Designing a minibinder against a thioredoxin-like protein from Lautropia dentalis

The site on this target posed a problem of mixed chemistry. Greasy methionine and leucine side chains lay beside charged lysines and aspartates, with loops at the margins. A binder had to cover the oily surface while leaving nearby polar groups a partner or access to water.

The target was a thioredoxin-like fold domain-containing protein from Lautropia dentalis, possibly just one domain of it: MDGHFEGTPPPVIQYVDKLAGFREGKGAPGDTVYIFFDPRCPYCRAAYNGTRTHVRQGATIKWIPVALLGRREPTPDGKYLDQKGMRLSATILQNGDPAFLERVLGRKEPIETAPAGATVNNLLDNEKMMTLLFQASPDSGDAGVPAALYLDHRTGIARLTTGLSEQVIREDILGKP

The starting design was a 73-residue minibinder: MGKVKLTKKKIKRIASIFKKEIKEQKKNRKTPSVFGQPPKSYKKSYLEILKAIYSPKQFEILLKRIEEVYKKQ

Two binder helices met the target around K128 and L132, while the loop between them reached toward M86 and V120. Each candidate was made from the best design so far and compared with it. All structures here were computer models, and all binding outcomes were predictions drawn from them, not measurements.

1. Swapping Y to L at position 42 was predicted to be strongly deleterious. In the binder's second helix, Y42 had hydrogen-bonded to target D125 and rested against K128. The variant could not be placed reliably, but leucine cannot hydrogen-bond through its side chain and plausibly suited these charged neighbours poorly.

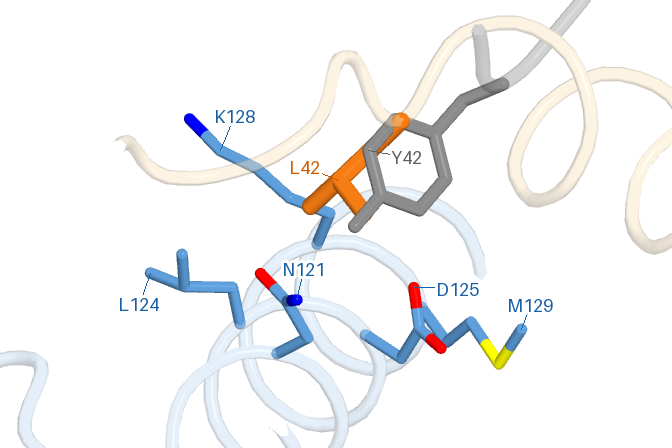
Y to L at position 42 near target D125 and K128, with the old side chain gray, the new one orange and target residues blue, as in all close-ups. Throughout, dashed lines are the polar contacts of just the one model drawn; some don't hold up in repeat predictions, and the text doesn't count them.

2. The swap of N to Y at position 28, in the first helix, was predicted to be neutral. Asparagine had only grazed target K79, whereas tyrosine lay against it and formed a hydrogen bond. The added contact brought no clear advantage, and the starting design stayed.

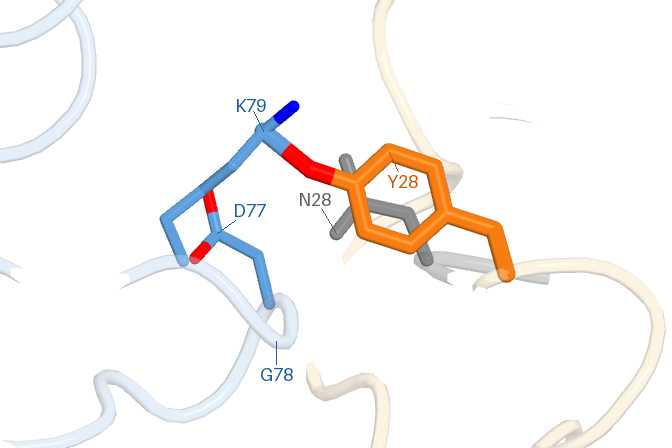
N to Y at position 28, with target D77, G78 and K79.

3. With L to H at position 6, the modelled interface deteriorated sharply. L6 sat in the binder's opening loop with no consistent target contact, and the variant's placement was uncertain. The contacts did not explain this result.

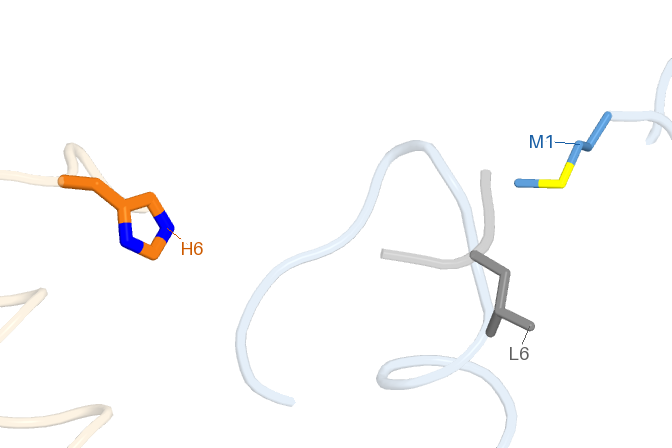
L to H at position 6, overlaid on the earlier pose near target M1.

4. Combining K to D at position 10 with L to E at position 50 was expected to hurt badly. Binder K10 had hydrogen-bonded to the backbone of target Q135 and S137, and L50 had covered target L132. No dependable model emerged. Aspartate cannot donate lysine's hydrogen bonds, and glutamate is costly to bury against leucine, so either could have been responsible.

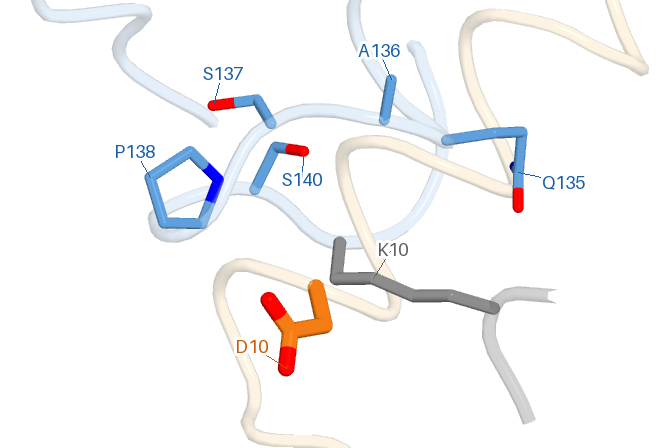
K to D at position 10, overlaid on the earlier pose beside target Q135, A136 and S137.

5. A candidate with V to W at position 4 and Y to Q at position 54 underperformed greatly in silico. Both were binder loop residues: V4 had nestled against target F5 and P138, while Y54 had touched target A136 and hydrogen-bonded to its backbone. The new binding arrangement was unclear. Tryptophan may have been too bulky, or the tyrosine may have been missed.

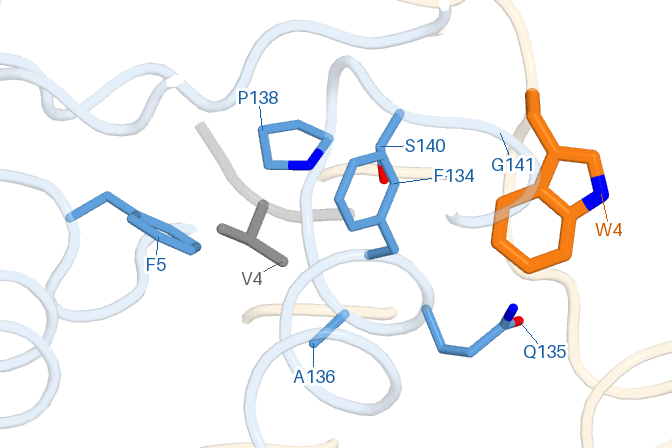
V to W at position 4, overlaid on the earlier pose near target F5 and P138.

6. Together, K to P at position 10 and K to I at position 27 were predicted to destabilize the complex. Both lay in the first helix, where K10 bonded to the target backbone and K27 merely brushed target K79. The variant had no trustworthy placement. Proline removes the lysine's amine and can disrupt a helix, making it a reasonable but unconfirmed suspect.

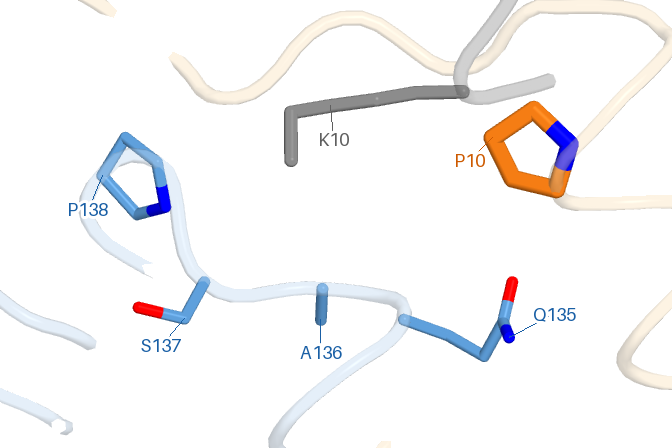
K to P at position 10, with target Q135, A136 and S137.

7. The modelled interface deteriorated severely with Y to T at position 42 and Y to K at position 46. These binder tyrosines had spanned target D125, K128 and L132, and without them the binder could not be positioned with confidence. Losing both rings, or bringing a positive charge near target K128, might have been the cause.

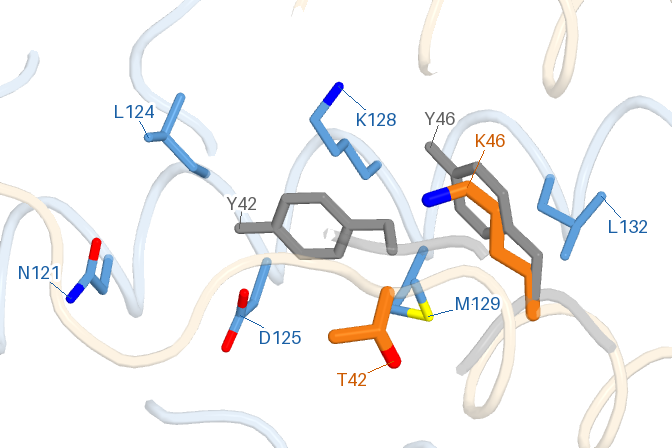
Y to T at position 42 and Y to K at position 46, overlaid on the earlier pose near target D125, K128 and L132.

8. The swap of Y to S at position 42 outperformed the starting design in silico. Serine gave up the tyrosine's contacts with target D125 and hydrogen-bonded to K128 instead. Elsewhere, binder K10 gained a bond to the backbone of target A136, and binder F35 reached target Q83 and R87. The ring was evidently dispensable, and a small hydroxyl seemed to suit this charged spot better than leucine had. Threonine also has one, but had been tried only alongside another swap. This became the best design so far.

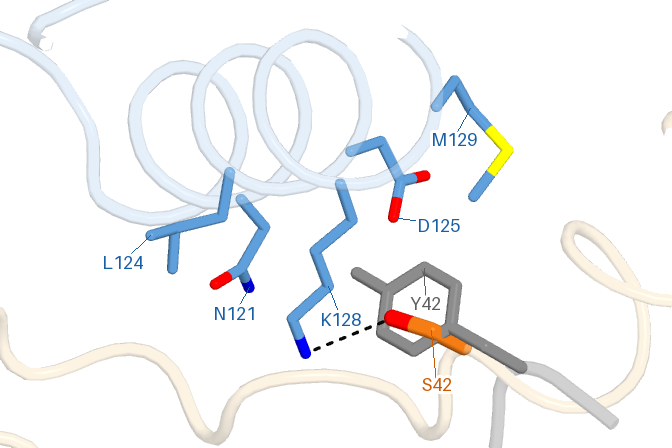
Y to S at position 42, with target D125 and K128.

9. Pairing P to Y at position 39 with S to A at position 55 was expected to hurt considerably. Both binder loop residues had been marginal contacts. The tyrosine now leaned on target K79 and the alanine skimmed target D2 and G3, while binder F35 lost target Q83. Removing proline may have loosened the loop, though the contacts hardly explained so large a drop.

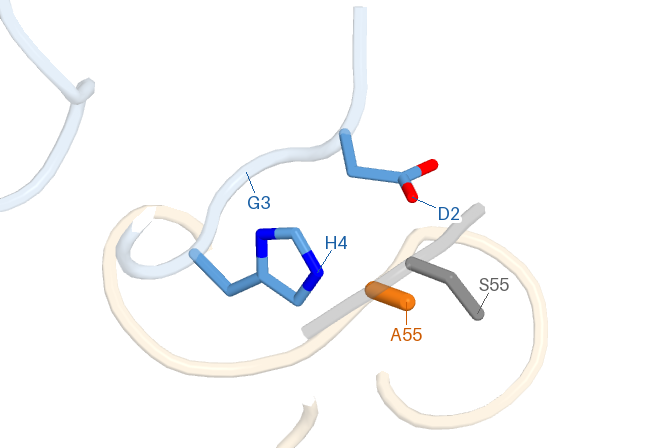
S to A at position 55, with target D2, G3 and H4.

10. Swapping I to Q at position 17 and K to L at position 40 was predicted to be highly deleterious. In the first helix, I17 had lain against target L132 and Q135, but glutamine made no lasting contact. The loop leucine gained target L124 and D125, yet binder F35 lost target M86, R87 and V120. The new contact apparently could not repay the hydrophobic losses.

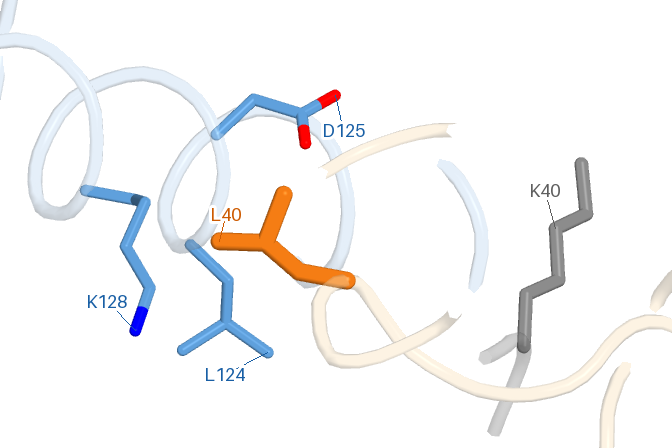
K to L at position 40 near target L124, D125 and K128, with the old binder overlaid on the new pose.

11. With I to N at position 49 and S to T at position 55, the candidate underperformed by a wide margin in silico. Binder I49, in the second helix, had sat among target Y15, M129, L132 and L133, while S55 was peripheral. No reliable complex was obtained. A polar amide in that oily pocket was the likelier cause, although it was not tested alone.

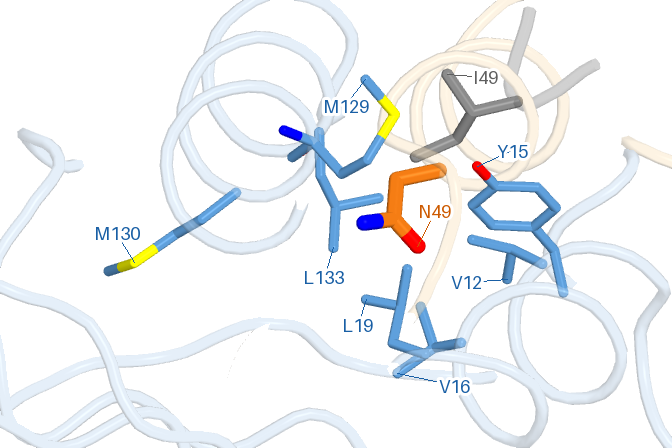
I to N at position 49, overlaid on the earlier pose near target Y15, M129 and L133.

12. The modelled interface improved with I to L at position 49. Leucine touched the same target residues, Y15, M129, L132 and L133, so new partners did not explain the gain. It remained hydrophobic, and its different branching may have fitted the pocket or the helix better. The swap was carried forward with S42.

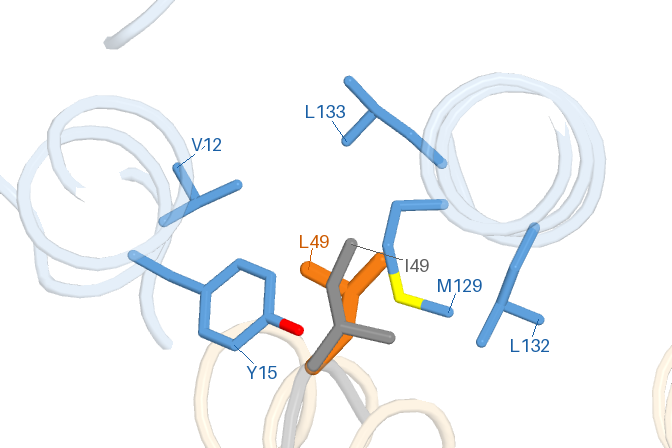
I to L at position 49, with target Y15, M129, L132 and L133.

13. The combination of M to S at position 1 and A to L at position 52 was predicted to destabilize the complex severely. The binder's terminal M1 had spread over target F5, P138 and the strand from A158 to L160, while A52 in the second helix had met target P11. The variant's position was unresolved. Serine may have offered too little surface, or leucine too much bulk.

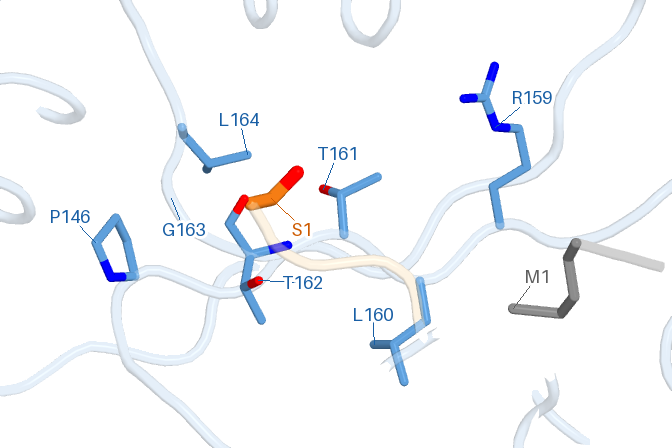
M to S at position 1, overlaid on the earlier pose near target R159 and L160.

14. Swapping K to E at position 20 and S to K at position 45 was expected to help. Binder position 20, in the first helix, made no regular target contact before or after. In the second helix, K45 kept the serine's backbone bond to target Y15 and its contact with M129, and added a salt bridge to D125. Binder I14 and I53 also gained target L132 and V12, respectively. The salt bridge was an appealing explanation, but neither swap was isolated. Both entered the best design so far.

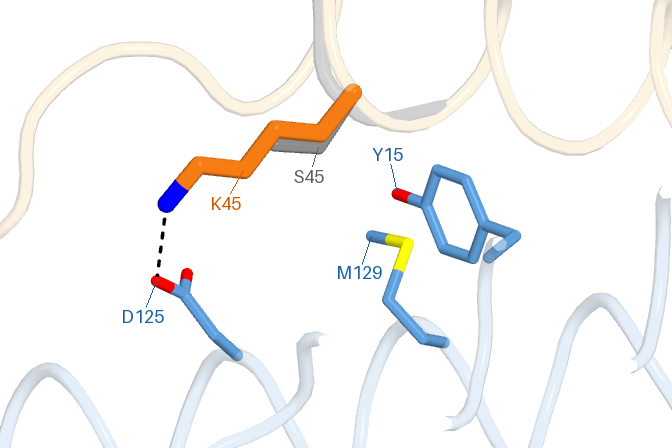
S to K at position 45, with target Y15, D125 and M129.

15. A candidate carrying N to Y at position 28 and Y to M at position 46 underperformed in silico. Binder N28 had by now formed a hydrogen bond to target K79, and tyrosine turned instead to target R72 and L81. Methionine kept target M129 and L132 but lost K128. Despite gains elsewhere, binder K27 and T31 let go of target G78 and D77.

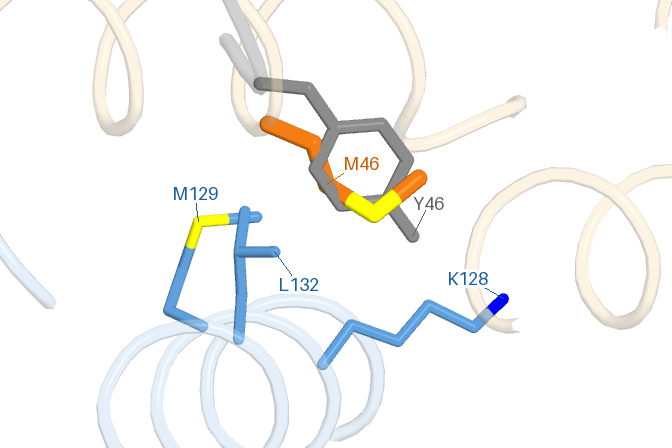
Y to M at position 46, with target K128, M129 and L132.

16. On its own, N to Y at position 28 was predicted to be deleterious. Tyrosine traded the bond to target K79 for bonds to R72 and Q83 and contact with L81, while binder K27, T31 and V34 lost contacts along target T75 to G78. The same swap had been neutral in candidate 2, perhaps because asparagine then had no K79 bond to lose.

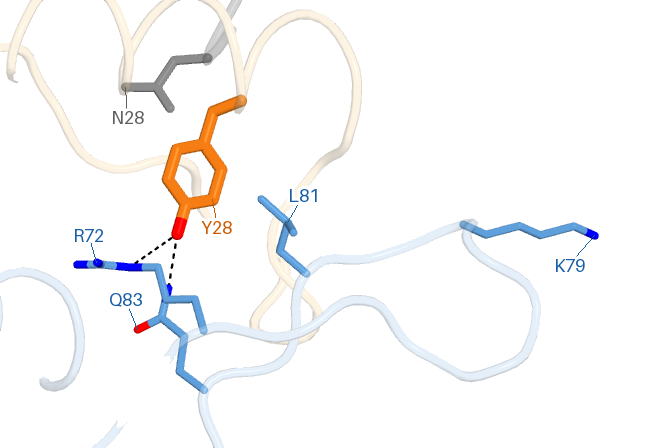
N to Y at position 28, with target R72, K79, L81 and Q83.

17. The modelled interface deteriorated greatly with I to V at position 14 and F to I at position 35. Binder I14 had touched target L132, and the loop's F35 had sat among target Q83, M86, R87 and V120. Neither smaller replacement held a stable contact, the binder shifted, and its K10, K27 and N28 lost hydrogen bonds. Losing the aromatic anchor was a plausible cause, though valine may have contributed.

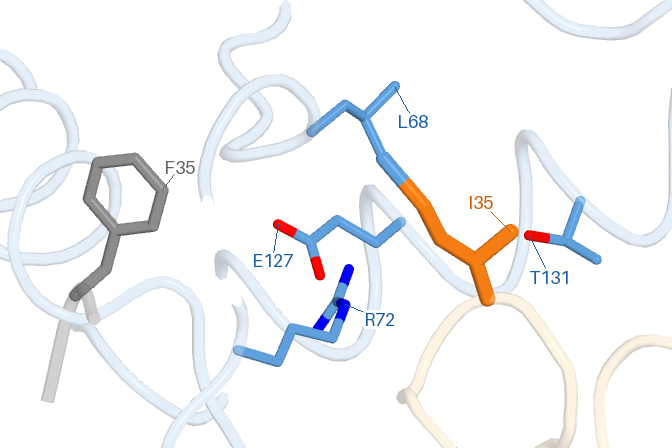
F to I at position 35 near target L68, R72, E127 and T131, with the old binder overlaid on the new pose.

18. Alone, Y to M at position 46 was expected to hurt. Methionine again covered target M129 and L132 without reaching K128. Binder K3 and S42 gained polar contacts, but N28 and Q37 lost hydrogen bonds to target K79 and N121. Tyrosine's broad ring seemed better able to span the greasy patch and the lysine's hydrocarbon stem.

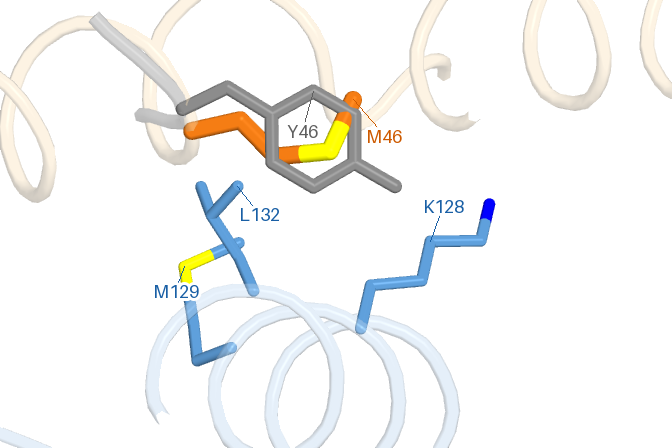
Y to M at position 46, with target K128, M129 and L132.

The overall best was candidate 14, which carried E20, S42, K45 and L49. It far outperformed the start in silico, and its interface was modelled with confidence: MGKVKLTKKKIKRIASIFKEEIKEQKKNRKTPSVFGQPPKSSKKKYLELLKAIYSPKQFEILLKRIEEVYKKQ

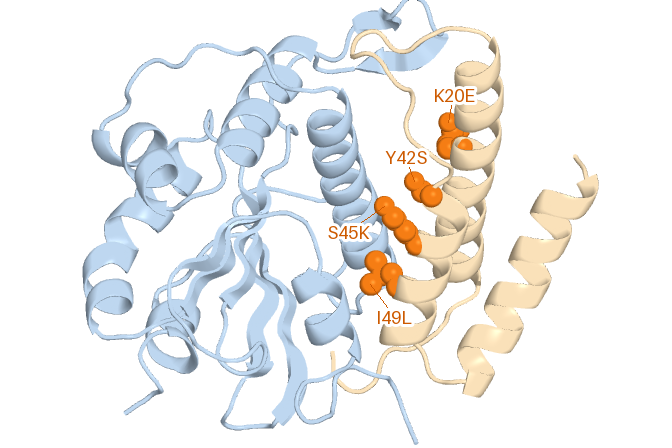
The whole final complex, with the target pale blue, the binder pale orange and side chains that differ from the start as orange spheres.

At the centre of this site, the predictions favored hydrophobic cover for target Y15, M129, L132 and L133. Leucine was preferred to isoleucine at binder position 49, and tyrosine to methionine at 46, with I14, I17, L50 and I53 completing the patch. Binder F35 appeared to anchor a separate patch around target M86 and V120, although its support came only from contacts and paired swaps.

Around the rim, the predictions favored well-placed polar groups: serine at binder position 42 for target K128, asparagine at 28 for K79, and, less certainly, lysines at 45 for D125 and at 10 for the backbone of A136 and S137. Binder E21 and E24 supplied salt bridges to target K128. The models argued against leucine at 42, histidine at 6 and, in the final setting, tyrosine at 28. Paired swaps also suggested avoiding polar or charged side chains at 17, 49 and 50, and extra bulk at 4 and 52.